# Mutating a minibinder against ribosomal RNA small subunit methyltransferase G

The starting design was a 69-residue minibinder with a short strand and three helices, modelled against ribosomal RNA small subunit methyltransferase G.

Target sequence: MNPEEFILELSKHNFELSDKQKQQFKLYFKYLIEVNEHVNLTRITEENEVYLKHFFDSVTPLFTFGEVFKDGATLCDVGAGAGFPSIPLKILNPTLKVTIVDSLAKRLTFLKNLIEKLGLTDVELVHGRAEDVGQNKLYREKFDLVTARAVARMSVLSEYCLPLVKKGGYFIALKGPKAEDELDDGQKALEVLGGKLVKEEELTLPHSKEERTLILVKKIKQTPKKYPRQAGTPRRKPIH

Starting binder: QPESGSVRLVVPPEEEALYRYLSRNPAAWRALLEAFGALDDGSDGEPTEAEEAAMRELVRRYVEQLERQ

Structure prediction before any mutation:
């Protein structure tokens, strides 16, 4: 997917990019590749692959779950890495109030400069583990939306993310193919953490064989104070 | 500058002075980034405890250097 194809695909979904937004994605690509020469942020570095597997992939929740992306919504992105999915989402919907949580200093250092270069506002970067931030009263159950694009099992992601979601808000997981086995393992964790599976949407990225699964979880009750457990515990002993 | 960036960075209190210094000193920011690159084992997924600790220790050393100035 080249940049022109990216623009056309977004237009098919009724997202008409401004010249500013087009330039923001172009600058995002250039700066990501520049920094990635010194610090490993992504294995995906070819322009057409970045536009497909990072930029387009990141914005697919706007097409599939658009009804939950209300104007001015607060969004927390857990483990965004090089800013996926939250920064592409923020470019497409500048009204979002974004908080990025990441434990790795190299990523936050990159993201700080990126966000400044893109001229984005209402973005907060939090250096910390999701388990600690989810117990912090300034962040716990404060977000309309929480996103994660990660390889971790749904039981683990749910313990990172659901404690941050407001009651009545949503957790959105961006997964690769074959997320079905992970969902089977994650159902108990959702129930314990106050979430309810609302929708699972499978899609293929345009003009490719790249399969994705998007998972929408509604926060229907408060998460018990026990969760998230101490840092490291969710990965070692996932809720089952 | 009164609006030094549209980005709020929330870090442990001991790191705040370093990140303010880096915002005003592009050469120092570049040096820290390159130091991360020297530690980097190529991970782009969920970090290991060892990676988190190594990068936190690097940041701590830069804080100490700044405090000596």
């Amino acid at each position: 997917m080249n940049p022109e194809e990216f623009i056309l695909e977004l237009s098919k979904h009724n997202f008409e990019l401004s010249d500013k937004q087009k330039q923001q994605f172009k600058l995002y690509f250039k700066y990501l590749i520049e920094v990635n020469e010194h610090v490993n942020l992504t294995r995906i570095t070819e322009e057409n692959e970045v536009y497909l597997k990072h930029f387009f992939d990141s914005v697919t929740p706007l097409f599939t779950f658009g009804e939950v992306f209300k104007d001015g919504a607060t969004l927390c992105d857990v483990g965004a890495g090089a800013g996926f999915p939250s920064i592409p989402l923020k470019i497409l919907n500048p009204t979002l109030k974004v908080t990025i949580v990441d434990s790795l200093a190299k990523r936050l250092t990159f993201l700080k400069n990126l966000i400044e270069k893109l001229g984005l506002t209402d973005v907060e970067l939090v250096h910390g583990r999701a388990e600690d931030v989810g117990q912090n009263k300034l962040y716990r159950e404060k977000f309309d939306l929480v996103t994660a694009r990660a390889v971790a099992r749904m039981s683990v992601l749910s313990e990172y993310c659901l404690p941050l979601v407001k009651k009545g808000g949503y957790f959105i997981a961006l997964k690769g193919p074959k997320a079905e086995d992970e969902l089977d393992d994650g159902q108990k964790a959702l129930e314990v953490l106050g979430g309810k599976l609302v929708k699972e949407e499978e899609l293929t990225l345009p003009h490719s064989k790249e399969e994705r699964t998007l998972i929408l979880v509604k926060k229907i009750k408060q998460t018990p104070k026990k969760y998230p457990r101490q840092a490291g515990t969710p990965r070692r002993k996932p809720i089952h | 500058q009164p609006e030094s960036g549209s980005v709020r960075l929330v870090v442990p209190p001991e790191e705040e002075a370093l990140y303010r210094y880096l915002s005003r000193n592009p050469a120092a920011w570049r040096a820290l980034l390159e130091a991360f690159g020297a530690l980097d084992d190529g991970s782009d997924g969920e970090p290991t405890e060892a990676e988190e600790a190594a990068m936190r220790e690097l940041v701590r050393r830069y804080v100490e250097q700044l405090e000596r100035q």

The binder's strand, R8 to V10, paired with the target's strand at V123 to H127. Its second helix laid W29, L33 and F36 against the target helices carrying V35 and T109. An acidic loop then passed the target's N40 and R235, leading into a third helix beside the target's S103 and L104.

All structures and binding effects here were computed, so however plausible they look, they remain unmeasured predictions. Each design was compared with the current lead, initially the starting binder.

## The helices, central loop and strand

The first design carried E15→R/F36→L. Binder E15 had only grazed the target's H127, while F36 had rested on the target's A105, K106 and T109. The pair scored far below the current lead, and no reliable bound structure emerged. Leucine may have covered that patch less well, but this design could not separate the two mutations.

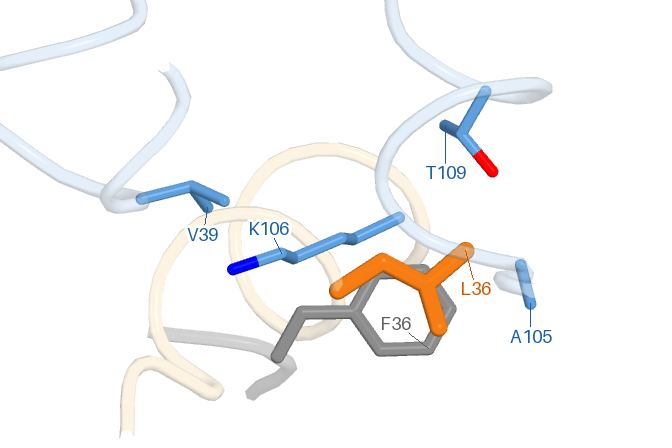
F36→L overlaid on the earlier pose near V39, A105, K106 and T109, with the old side chain gray, the new one orange and target residues blue. Dashes in these pictures mark polar contacts in a single prediction; the discussion ignores those that don't recur across predictions.

G42→S changed a loop glycine whose backbone had hydrogen-bonded to the target's N40. It was predicted to be very harmful, leaving the binder's placement uncertain. Serine may have shifted the loop's preferred shape, though the contacts did not establish a cause.

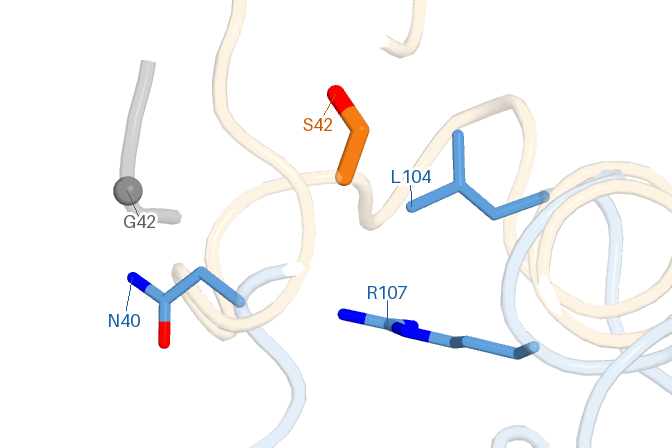
G42→S overlaid on the earlier pose, with the target's N40, L104 and R107.

On the strand, R8→N replaced an arginine that had formed a salt bridge with the target's E124 and backbone hydrogen bonds with V123 and L125. This was predicted to be harmless, with no real gain, and was not kept. Asparagine preserved the backbone pairing and hydrogen-bonded to E124, so the charge appeared dispensable.

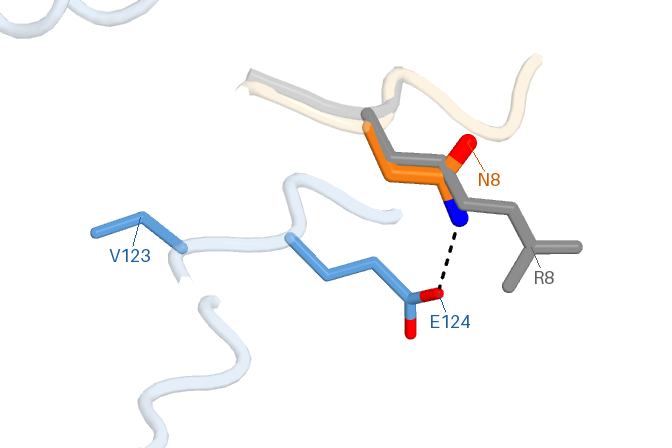
R8→N with the target's V123 and E124.

Next door, L9→Q altered a leucine that had sat against the target's K112 and L125. The design was expected to be a weaker binder and had no dependable pose. A polar amide probably made a poor partner for L125 and the hydrocarbon stem of K112.

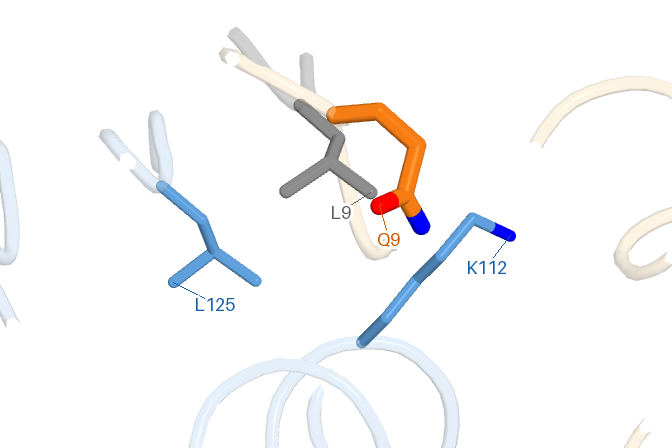
L9→Q overlaid on the earlier pose beside the target's K112 and L125.

## The acidic side chains and their neighbors

In E34→K/E46→D, binder E34 had hardly reached the target's H38, whereas E46 had hydrogen-bonded to the target's Y160 and formed a salt bridge with R235. The combination scored far below the current lead, without a trustworthy complex. The shorter aspartate may have fallen short of those partners, but the charge reversal at 34 could also have been responsible.

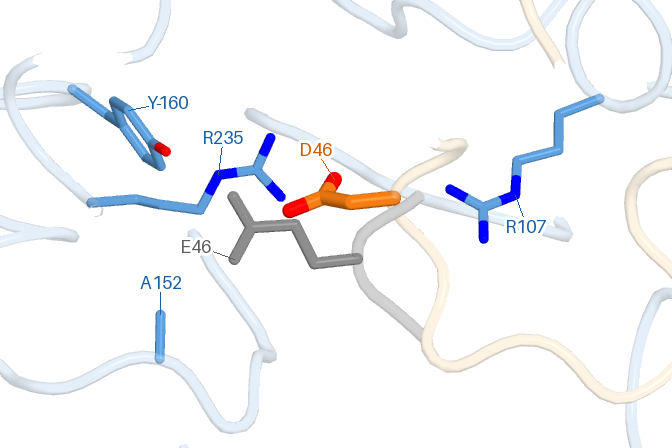
E46→D overlaid on the earlier pose, with the target's R107, Y160 and R235.

G45→Y put a large ring on a loop residue whose backbone had hydrogen-bonded to the target's R107. It scored about level with the current lead and was not adopted. The tyrosine found no lasting partner, and binder E46 lost its bond to the target's Y160. Binder G5 and S6 meanwhile gained backbone bonds to the target's E116 and L120, perhaps offsetting the losses.

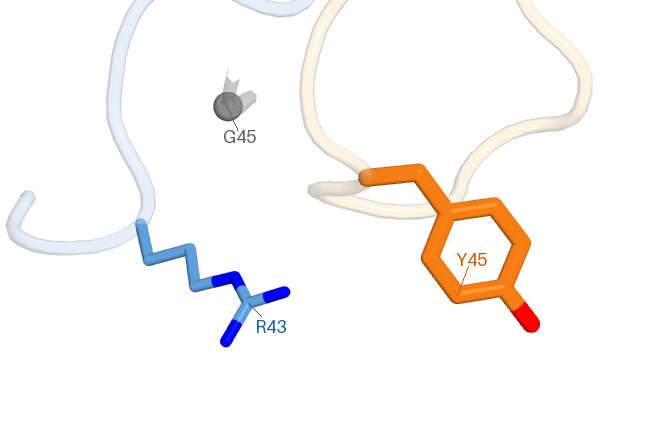
G45→Y near the target's R43, with the old binder overlaid on the new pose.

E15→R then appeared alone, changing the glutamate that had brushed the target's H127. The prediction was strongly harmful, with no convincing placement. So light a contact did not explain the effect, although an added positive charge might have been unwelcome near this basic surface. This mutation could have accounted for the first design's drop by itself, leaving F36→L unresolved.

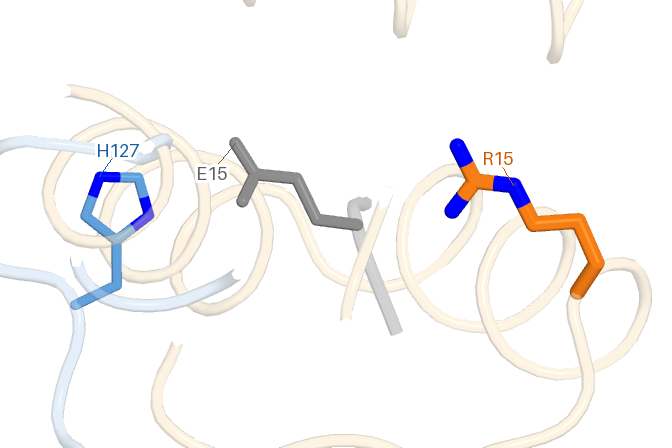
E15→R overlaid on the earlier pose beside the target's H127.

F36→E exchanged the ring lying on the target's A105, K106 and T109 for an acid. A much weaker binder was expected, and the complex could not be modelled with confidence. Despite the nearby lysine, the patch apparently called for nonpolar cover, and burying a carboxylate there would have been costly.

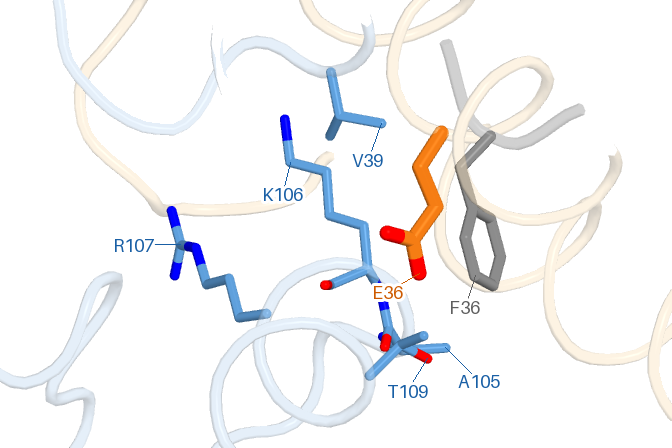
F36→E overlaid on the earlier pose, with the target's V39, A105, K106 and T109.

D44→K/E52→N removed two acids. Binder D44 had leaned on the target's T42, and E52 had hydrogen-bonded to the target's S103 and paired with R129. This design scored below the current lead and lacked a reliable pose. Losing negative charge beside several target arginines was a plausible cause, though neither mutation was isolated.

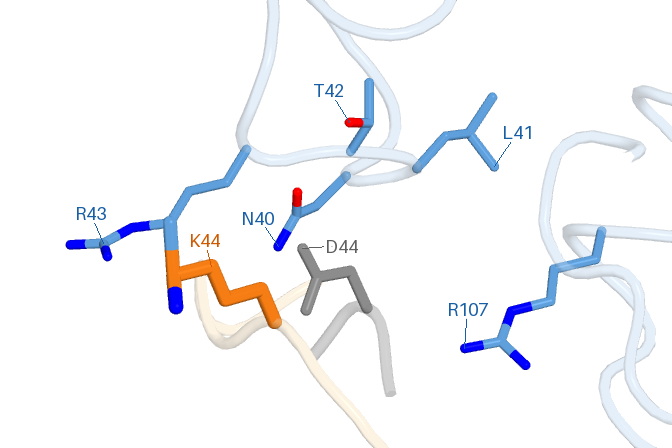
D44→K with the target's N40, T42, R43 and R107.

In the third helix, E49→M/E51→D changed glutamates that had only skimmed the target's R236 and L104, respectively. Together they were predicted to be very harmful, and the binding arrangement became uncertain. Those faint contacts offered little explanation; reduced negative charge or a less stable helix might have contributed.

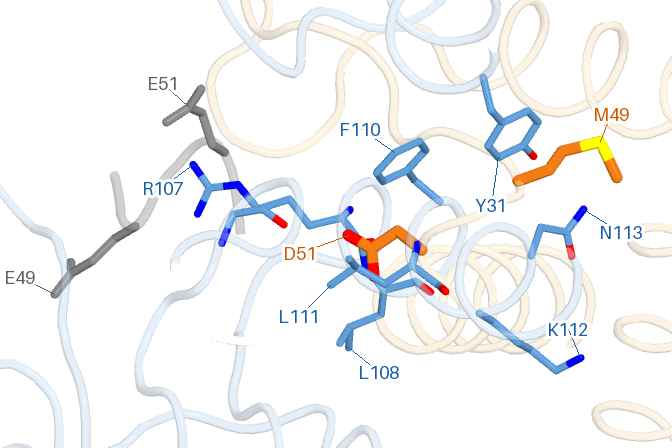
E49→M/E51→D overlaid on the earlier pose, with target residues including R107, L108 and F110.

A38→R/S43→P involved an alanine in the second helix with no steady partner and a loop serine that had lightly touched the target's N40 and K106. The design scored above the current lead and replaced it, so both mutations were carried forward. Binder R38 still had no stable contact, and P43 only brushed the target's N40 and R43. Proline may have stiffened the loop in a useful shape, but the contacts did not explain the gain or assign it to either mutation.

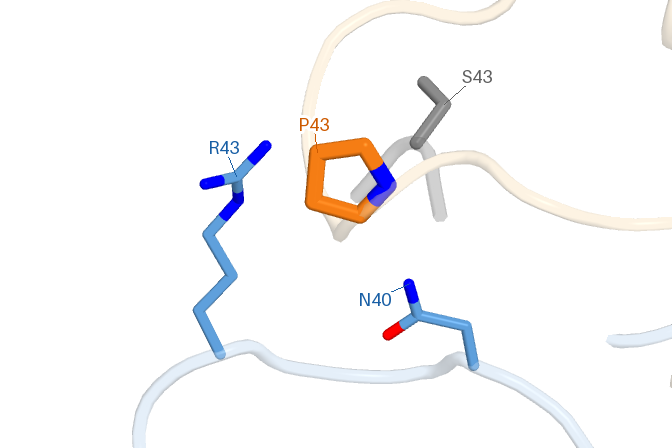
S43→P with the target's N40 and R43.

On that background, D44→G removed an aspartate that now just reached the target's R43. It was expected to be a far weaker binder, with no well-defined pose. Glycine both removed a charge and added flexibility, either of which could have unsettled the loop.

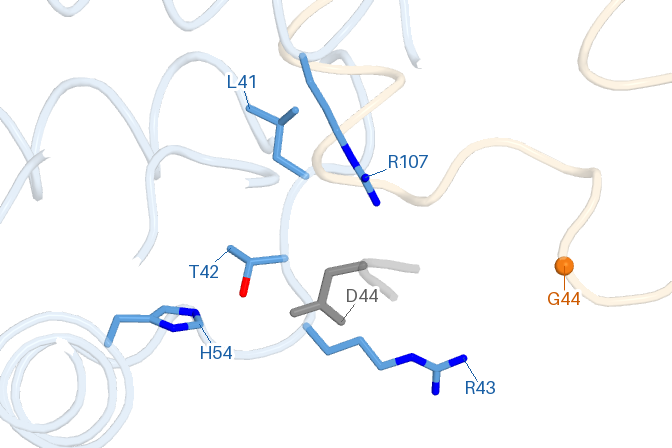
D44→G overlaid on the earlier pose near the target's T42, R43 and R107.

## Side chains facing the target's helices

V7→E changed a valine nestled among the target's K112, I115, E116, V123 and L125. The result scored far below the current lead and could not be placed reliably. Glutamate would have brought charge into a largely hydrophobic site, close to the like charge of E116.

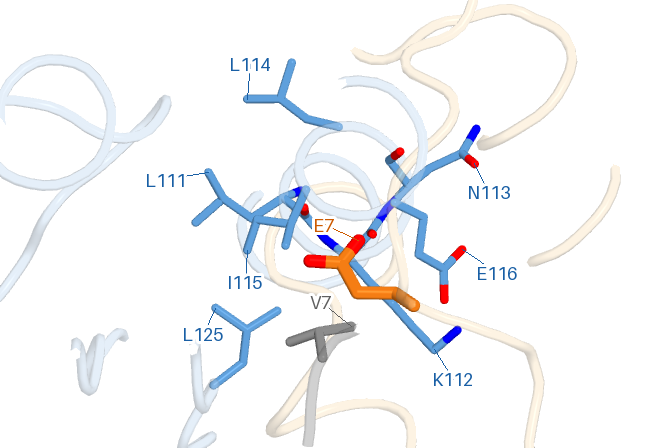
V7→E overlaid on the earlier pose, with the target's K112, I115, E116 and L125.

W29→F shrank the ring that had lain against the target's Y31, T109 and N113. This conservative-looking mutation was predicted to be very harmful and gave no credible complex. Phenylalanine may have fitted poorly with the surrounding side chains as they stood.

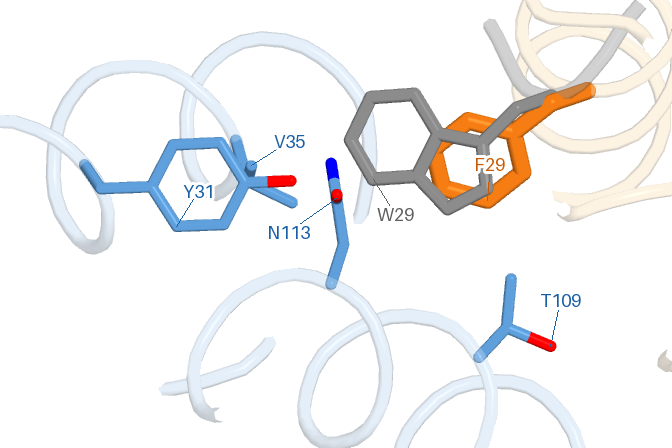
W29→F overlaid on the earlier pose among the target's Y31, V35, T109 and N113.

M55→D replaced a third-helix methionine that had rested on the target's L104 and K106. It was predicted to be helpful and became part of the current lead. Aspartate touched the target's L104 and A105 and hydrogen-bonded to the backbone of A105 and K106. These residues began a helix, where free backbone NH groups suit a carboxylate, so helix capping was a likely reason. Elsewhere, binder E15 gained a hydrogen bond to the target's H127, while binder L9 and S23 lost contact with K112.

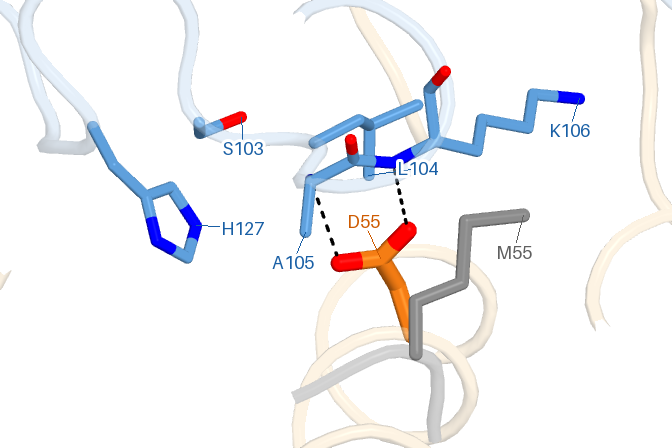
M55→D with the target's S103, L104, A105 and K106.

F36→W/G42→D came next. Binder F36 had by then been touching the target's A105 and K106, and the backbone of G42 had bonded to K106. The design was expected to be a stronger binder and took over as the current lead, keeping both mutations. Tryptophan spread across the target's V39, A105, K106 and T109, while D42 formed a salt bridge with the target's R43. Binder Y19 also settled against the target's T109 and K112, as W29 lost some contact there. Broader packing and the new charge pair could both have helped. The earlier serine at 42 had offered no such charge, and glycine was evidently not essential on this background.

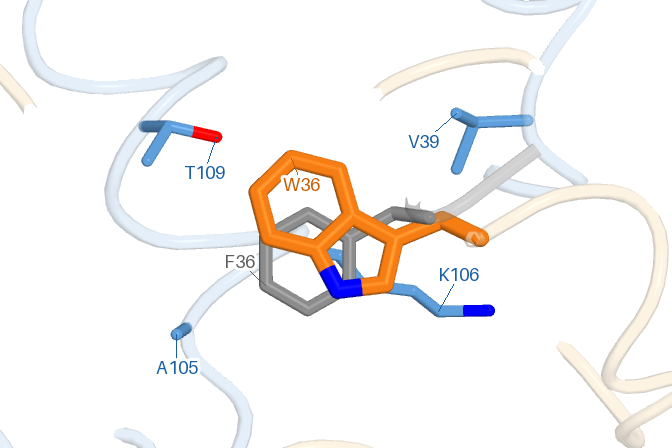
F36→W with the target's V39, A105, K106 and T109.

## The loop and the second helix

D44→E lengthened an acid that now packed against the target's R43 and formed a salt bridge with it. The mutation was predicted to be harmless but brought no advantage, so aspartate stayed. Glutamate kept the packing without the salt bridge, and binder P47 lost its backbone bond to the target's R235. Binder P12 and E15 gained packing on the target's H127. Considered alongside glycine and lysine, this suggested that an acid at 44 mattered more than one exact pairing.

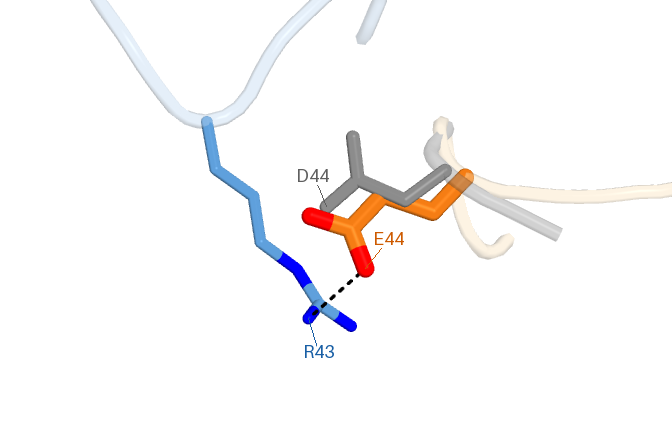
D44→E beside the target's R43.

W29→L/L33→F changed neighbors on the second helix, where W29 had been touching the target's T109 and L33 had rested on H38 and V39. The pair scored about the same as the current lead and was not retained. Leucine only grazed the target's T109 and N113, but F33 reached V35, V39, T109 and F110. Binder Y19 lost its packing on the target. The larger residue at 33 may have compensated for the smaller one at 29, or the earlier gains may have made the tryptophan less important.

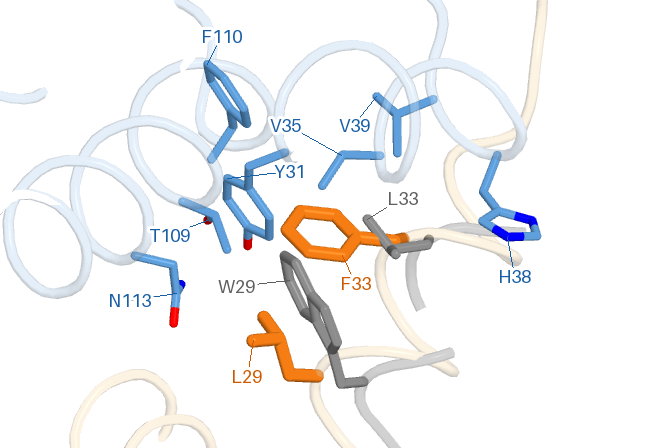
W29→L/L33→F with the target's Y31, V35, V39, T109 and F110.

## What the target wants from a binder

The best design carried F36→W/A38→R/G42→D/S43→P/M55→D. It scored far above the start and had a confidently predicted interface.

Final binder: QPESGSVRLVVPPEEEALYRYLSRNPAAWRALLEAWGRLDDDPDGEPTEAEEAADRELVRRYVEQLERQ

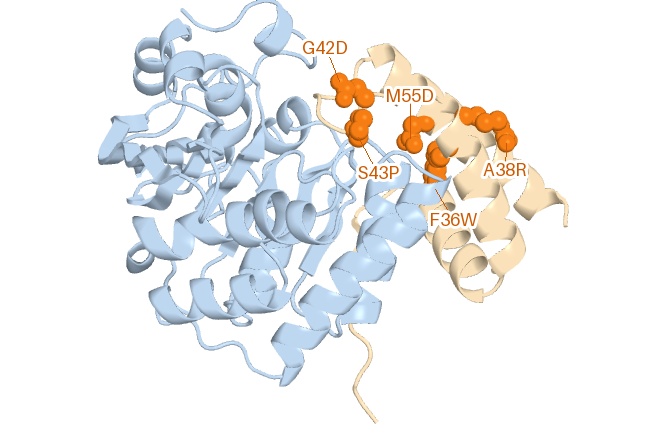
The whole final complex, with the target pale blue, the binder pale orange and the side chains that differ from the start as orange spheres.

The predictions favored a binder strand paired with the target's V123 to H127, supported by hydrophobic side chains at binder positions 7 and 9. Polar replacements at those two positions fared poorly, whereas position 8 tolerated asparagine.

On the second helix, they favored a large aromatic at 36 covering the target's V39, A105, K106 and T109, with well-matched hydrophobic residues at 29 and 33. An acid at 36 and a lone phenylalanine swap at 29 were changes to avoid.

Along the loop and third helix, the models favored acids. Binder D42 and D44 met the target's R43, E46 reached Y160, R129 and R235, and E52 held S103 and R129. Aspartate at 55, capping the target helix at A105 and K106, was the only gain traced to a single mutation; R38 with P43, and W36 with D42, were supported only as pairs. The predictions argued against serine at 42, glycine at 44 and arginine at 15, and generally against giving up the binder's interface acids, even those that seemed barely to reach the target.